# Minibinder variants against the GOLD domain of endoplasmic reticulum vesicle protein 25

The target is the GOLD domain of endoplasmic reticulum vesicle protein 25 from Neurospora crassa. Its site consists mostly of β-strands, which offer backbone hydrogen bonds alongside charged and hydrophobic side chains.

Target sequence: RRCIRNFVNKDTLVVVTATLDGYKGDGMNVNMHISDSHGNEYGKAKDIAGEQRIVFTSHHDAAFDVCFENYLTGSKYVENPRRHVELDIDI

Starting 88-residue minibinder: MSYIFVAIIDLNNGSDETFDANAPAEKIESVEEAIEAAREVLADDPDAEELVEEEEKRFRKLFKKYPDEPKTIIIFNENDEPHVFRYR

In silico complex, binder last:
């Protein structure tokens, strides 16, 4: 699991846009989730490819994590099993 | 204000790695400096030339897409050690 940690002030709108390479069914599933230091979960997306967007408002001054996990599906051979992620966090 | 992060997501091995957006980072001022940073970080990798060539293509595309946005770029060396660079 790899996470990017940011900080957000109370009552601030956050827009998170992830852009991944690859495509669904290419042998890897990437999962994304967002949570904060208070234990709030702001969204989950499973088996993502291309653009994925999650929007939330934090009701606390808090750190939050945008996390990614990459798994092999086992349905085809993958020579270099990695995903490149461009993550746009707009606060 | 948008913050752009670039990361490689390897297969999940049960470990957790968290990168603080505000962690100390080396400053870079251009895409050319980002490419040189990749060359320095990857210098001891046996596949360094191929890896740097791939990162050059990605960085040029990234900087064209987001020319004025602050960027944090994370490059992993041959020992999976992260090196962090910040543009603006």
């Amino acid at each position: 699991r790899r996470c990017i940690r940011n900080f957000v002030n109370k009552d601030t709108l956050v827009v998170v846009t992830a852009t991944l390479d690859g495509y669904k069914g290419d042998g890897m599933n990437v999962n994304m989730h967002i949570s904060d230091s208070h234990g709030n979960e702001y969204g989950k997306a499973k088996d993502i490819a291309g653009e994925q967007r999650i929007v939330f408002t934090s009701h606390h001054d808090a750190a939050f994590d945008v996390c990614f996990e990459n798994y092999l599906t086992g349905s085809k051979y993958v020579e270099n099993p990695r995903r490149h992620v461009e993550l746009d966090i707009d606060i | 204000m948008s913050y752009i992060f670039v990361a490689i997501i390897d297969l999940n091995n049960g470990s957790d790695e968290t990168f603080d957006a505000n962690a100390p980072a080396e400053k870079i001022e251009s895409v050319e400096e980002a490419i040189e940073a990749a060359r320095e970080v990857l210098a001891d990798d046996p596949d360094a030339e191929e890896l740097v060539e791939e990162e050059e293509k990605r960085f040029r595309k990234l900087f064209k897409k987001y020319p004025d946005e602050p960027k944090t770029i994370i490059i992993f060396n041959e020992n999976d050690e992260p090196h962090v660079f910040r543009y603006r």

The binder's first strand pairs with the target between R83 and I91, and its second with target R1 to R5. Below, target residues are labelled as such, and all others belong to the binder.

Every structure and outcome here reflects a computational prediction, not a laboratory measurement. Each mutant is made from, and compared with, the incumbent, the best design so far.

## I9M

The predicted effect of I9M on engagement is neutral, so the starting design stays. In the first strand, isoleucine rests against target R2, F68 and V85 and makes backbone hydrogen bonds to target N70 and R83. Methionine touches only target R82, and pairing shifts near the binder's N-terminus. The contacts do not explain this tolerance.

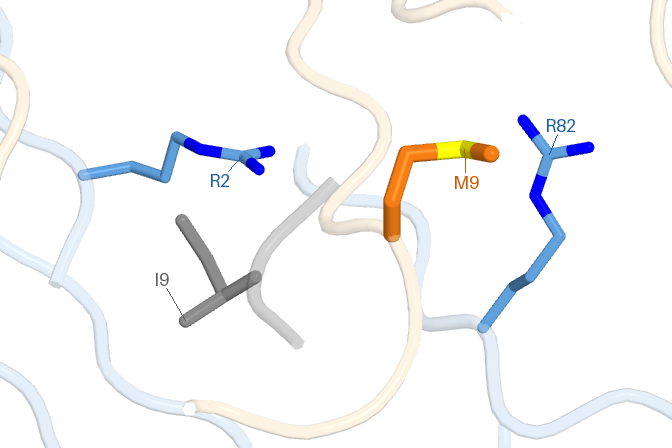
I9M near target R2 and R82, with the old binder laid onto the new pose (old side chain gray, new orange, target residues blue). Dashes in these pictures mark polar contacts in a single prediction; the text follows the consensus of the predictions, so the two can differ.

## Y3Q

The Y3Q mutant's predicted affinity increases greatly, and it becomes the incumbent. Tyrosine and glutamine make the same first-strand backbone pairing with target I89, so the contacts leave the gain unexplained.

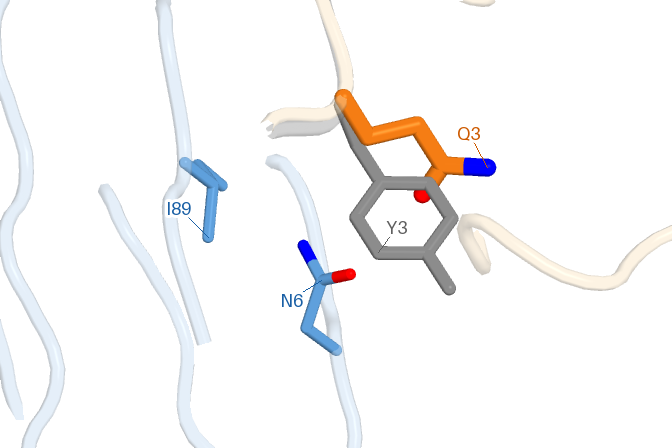
Y3Q beside target N6 and I89.

## D10P

The D10P mutant's modelled engagement intensifies, and the replacement is kept. At the end of the first strand, aspartate forms salt bridges with target R2 and R82, whereas proline only grazes them. Elsewhere, F59, F76 and N77 gain target contacts. Proline's ring restricts the backbone and may hold it in a shape suited to the site.

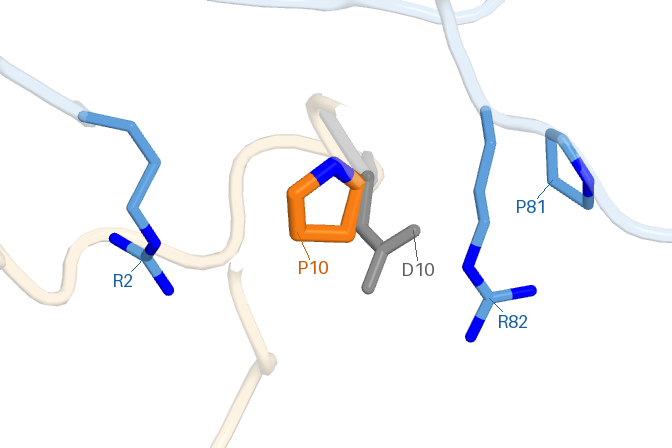
D10P with target R2, P81 and R82.

## N12D and R58A

Versus the incumbent, N12D with R58A is predicted to bind slightly worse and is set aside. In the loop, D12 loses asparagine's hydrogen bond to target Y71 and brings a like charge near target E69. In the second helix, A58 still touches target H84 but loses arginine's salt bridge to target D21. Either replacement could be responsible.

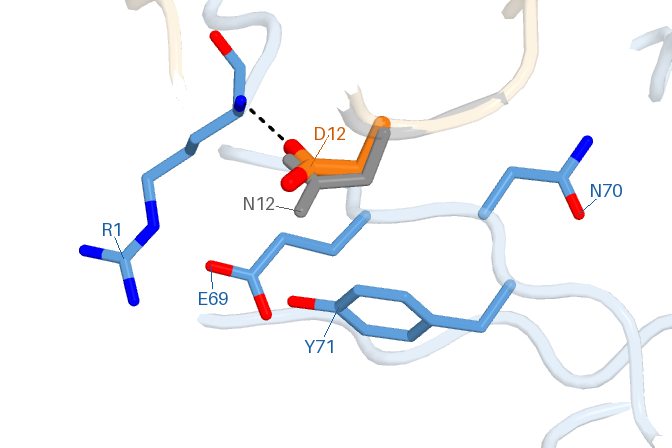
N12D among target R1, E69, N70 and Y71.

## M1G and A7M

When M1G and A7M enter the incumbent, predicted binding improves, and both are carried forward. Both first-strand positions keep their backbone bonds, while M7 reaches target R2 and I4, which alanine does not. Added packing is a plausible cause, although neither replacement is tested alone.

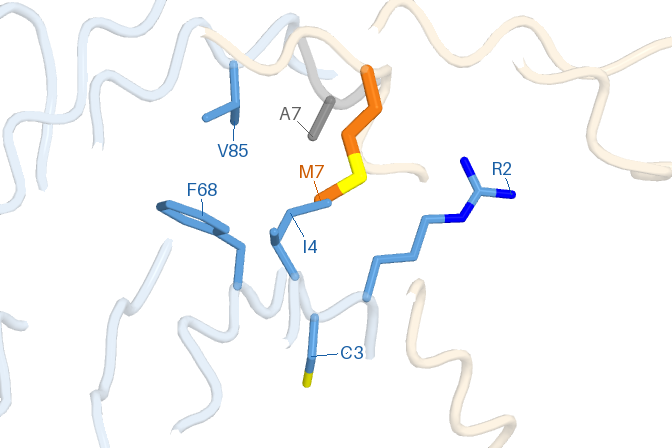
A7M with target R2, C3, I4, F68 and V85.

## N12D

The predicted effect of N12D alone is slightly reduced engagement, so asparagine stays. Aspartate preserves the bonds to the backbone of target R1 and N70 and still leans on target Y71, but no longer hydrogen-bonds to that tyrosine. This loss may account for the small cost.

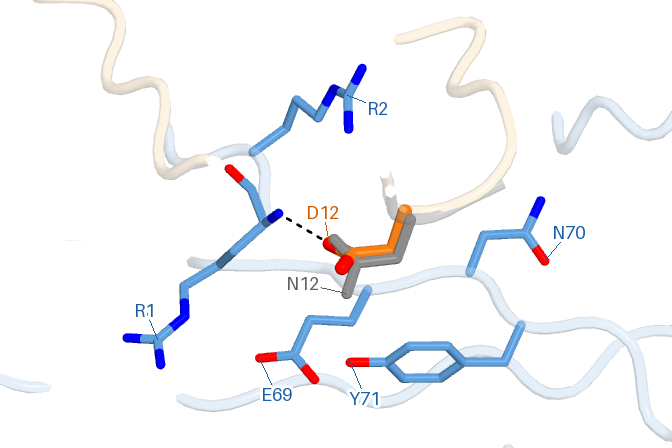
N12D near target R1, R2, E69, N70 and Y71.

## G1F

The G1F mutant's predicted affinity is maintained, and the incumbent stands. Like glycine, phenylalanine holds target D90 and I91 through its backbone, and its ring finds no target partner.

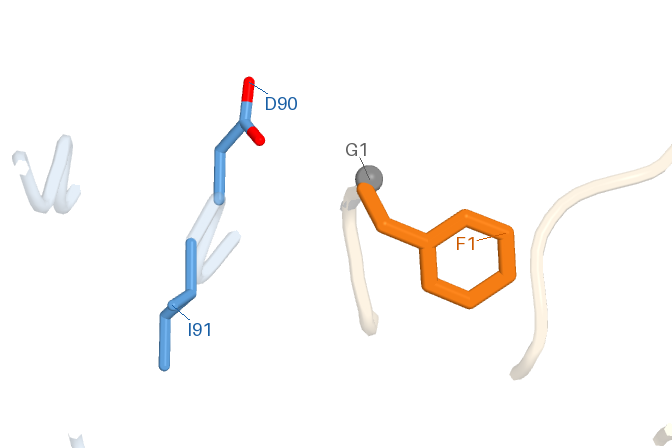
G1F beside target D90 and I91.

## N12D and R58A, revisited

With N12D and R58A in the present incumbent, modelled engagement fades, and neither is kept. D12 again lacks the hydrogen bond to target Y71. A58 gives up the salt bridge to target D21 and a hydrogen bond to target H84. Since N12D alone costs only a little in this background, losing arginine probably adds to the penalty.

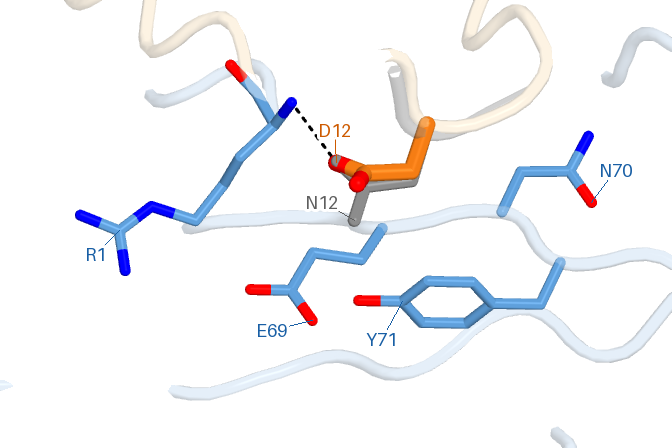
N12D with target R1, E69, N70 and Y71.

## D16W and E54T

Versus the incumbent, D16W with E54T is predicted to bind about equally well and is not adopted. On the second strand, W16 trades a salt bridge with target R1 for packing against target R1 and C3. On the second helix, T54 loses the salt bridge to target R82. The effects may be small or may cancel.

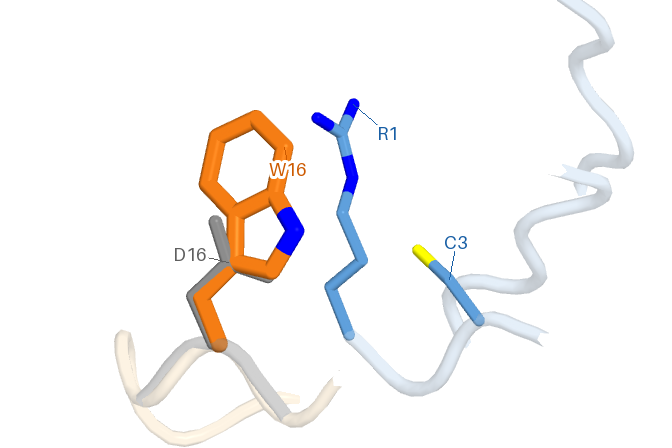
D16W beside target R1 and C3.

## T18G and L62R

When T18G and L62R are introduced, predicted binding declines sharply, and both are discarded. Threonine on the second strand lies against target C3 and R5, while glycine scarcely reaches the cysteine and generally favors strands less. In the second helix, R62 exchanges leucine's packing against target E86 for a salt bridge with target D88. Lost packing or a looser strand could be responsible, but the replacements' shares are unknown.

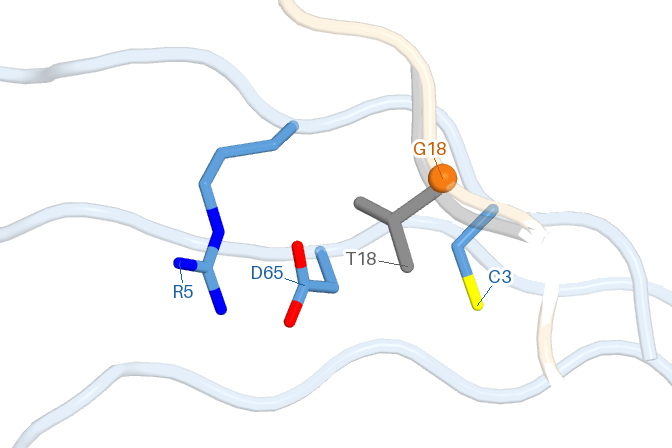
T18G near target C3, R5 and D65.

## G1M and D20E

The predicted effect of G1M with D20E is reduced engagement, leaving the incumbent in place. M1 keeps the backbone bonds to target D90 and I91. On the second strand, the longer E20 forms a salt bridge with target R5, which aspartate only brushes. Meanwhile, I8 loses contact with target R2 and H84. The cause is unclear, but an added salt bridge evidently guarantees no gain.

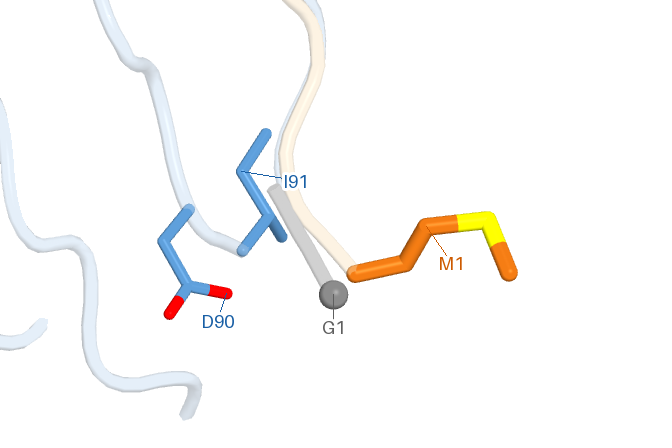
G1M beside target D90 and I91.

## F5Q and M7Y

With F5Q and M7Y, predicted affinity is maintained, and the incumbent remains. Q5 loses phenylalanine's contact with target I89 but hydrogen-bonds to target N6. Y7 extends methionine's packing to the hydrophobic target residues F68, V85 and L87. Strand pairing survives at both positions, and gains may offset losses.

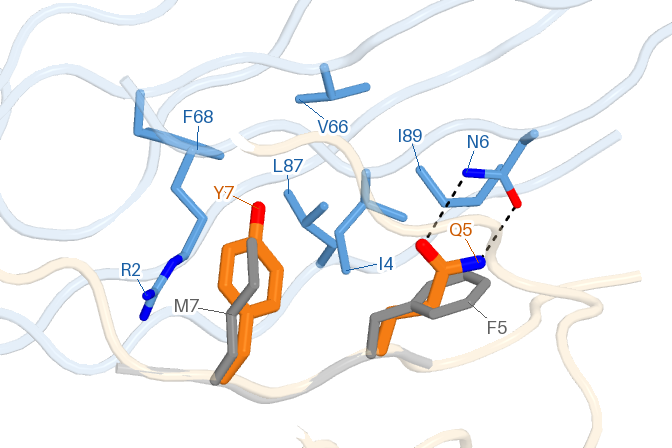
M7Y and F5Q among target R2, I4, N6, V66, F68, L87 and I89.

## F76Q

The F76Q mutant's modelled engagement remains steady, and phenylalanine is retained. This third-strand position switches from packing against target R2 to hydrogen-bonding with it. Arginine offers both a packing surface and hydrogen-bond donors, which may let either partner serve.

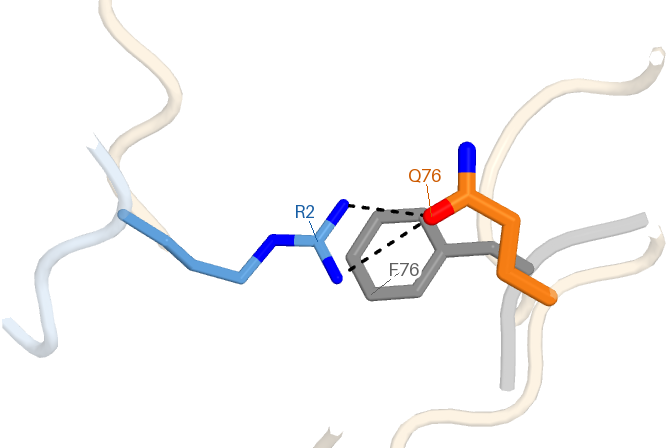
F76Q next to target R2.

## G1N

Versus the incumbent, G1N is predicted to bind about equally well, so glycine stays. The backbone bonds to target D90 and I91 persist, again suggesting that this terminal position works chiefly through its main chain.

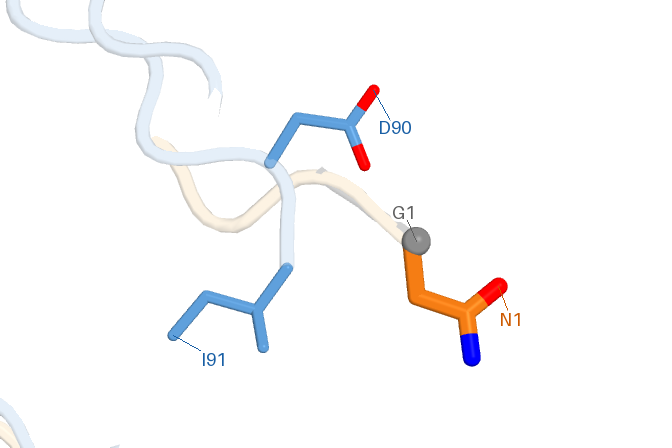
G1N beside target D90 and I91.

## I9E

When I9E is introduced, predicted binding holds steady, and the incumbent is unchanged. Glutamate keeps isoleucine's backbone bonds and its packing against target R2 and F68. It loses target V85 but hydrogen-bonds to the backbone of target R1 and R2, which may compensate for placing a charge here.

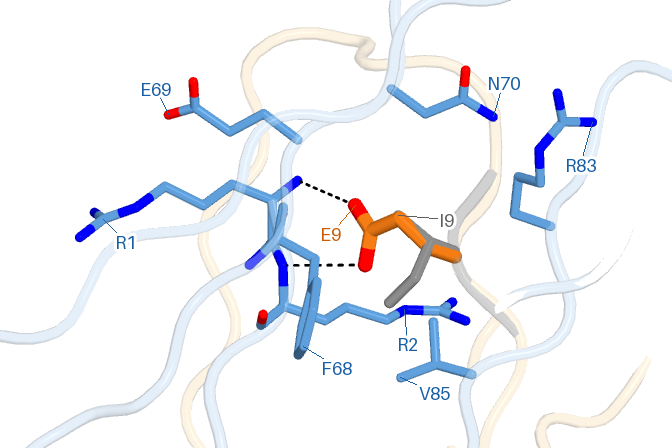
I9E among target R1, R2, F68, E69, N70, R83 and V85.

## P10S

The predicted effect of P10S is reduced engagement, so proline is kept. In this incumbent, proline rests on target R2. Serine loses that contact, and nearby I8 loses its backbone hydrogen bond to the same arginine. Both serine and aspartate trail proline, consistent with a benefit from its rigid ring.

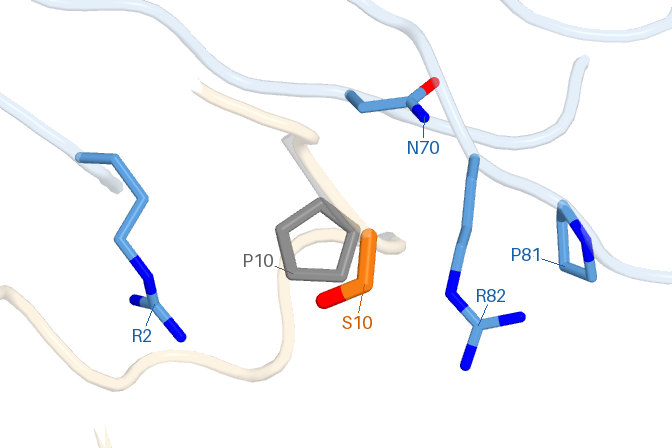
P10S with target R2, N70, P81 and R82.

## Q3F

The Q3F mutant's predicted affinity is maintained, and glutamine stays. Backbone pairing with target I89 is unchanged. Because phenylalanine is tolerated, an aromatic ring alone seems unlikely to explain tyrosine's poorer showing. Its hydroxyl or the different sequence background may matter.

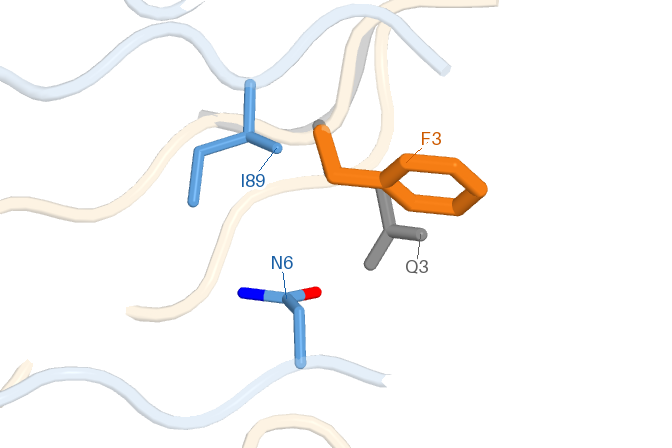
Q3F beside target N6 and I89.

## What the target wants

The best design overall carries M1G, Y3Q, A7M and D10P, and is predicted to bind far better than the start, with a confidently modelled interface.

Final sequence: GSQIFVMIIPLNNGSDETFDANAPAEKIESVEEAIEAAREVLADDPDAEELVEEEEKRFRKLFKKYPDEPKTIIIFNENDEPHVFRYR

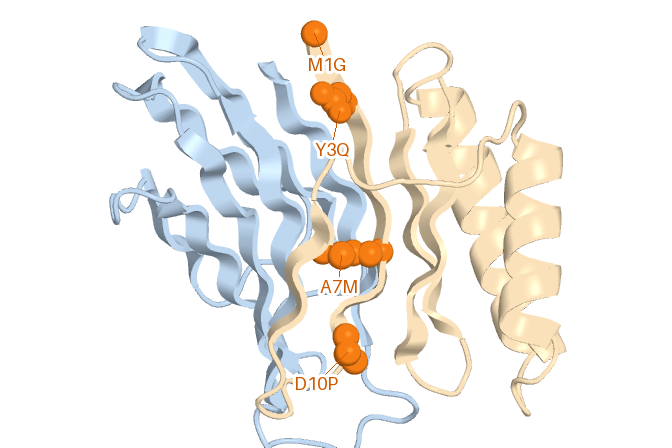
The final complex, with the target pale blue, the binder pale orange and side chains that differ from the start as orange spheres.

The predictions favor a binder that pairs its first two strands with the target's two terminal strands. Around this backbone framework, F5, M7 and I9 cover target I4, F68, V85 and I89, L11 lies against target Y71 and L72, and acidic D16 and E17 meet target R1 and R2.

The clearest predicted preferences are glutamine over tyrosine at position 3, where phenylalanine also serves, and rigid proline over aspartate or serine at 10. Neutral asparagine is slightly preferred to aspartate at 12, and arginine at 58 probably helps opposite target D21. Position 7 accommodates a large side chain, though this is tested only alongside other replacements. Position 1 accepts glycine, phenylalanine or asparagine, position 9 isoleucine, methionine or glutamate, and position 76 phenylalanine or glutamine.

The predictions disfavor N12D with R58A, G1M with D20E and, most strongly, T18G with L62R. They therefore support keeping a strand-forming threonine at 18 and a nonpolar leucine at 62.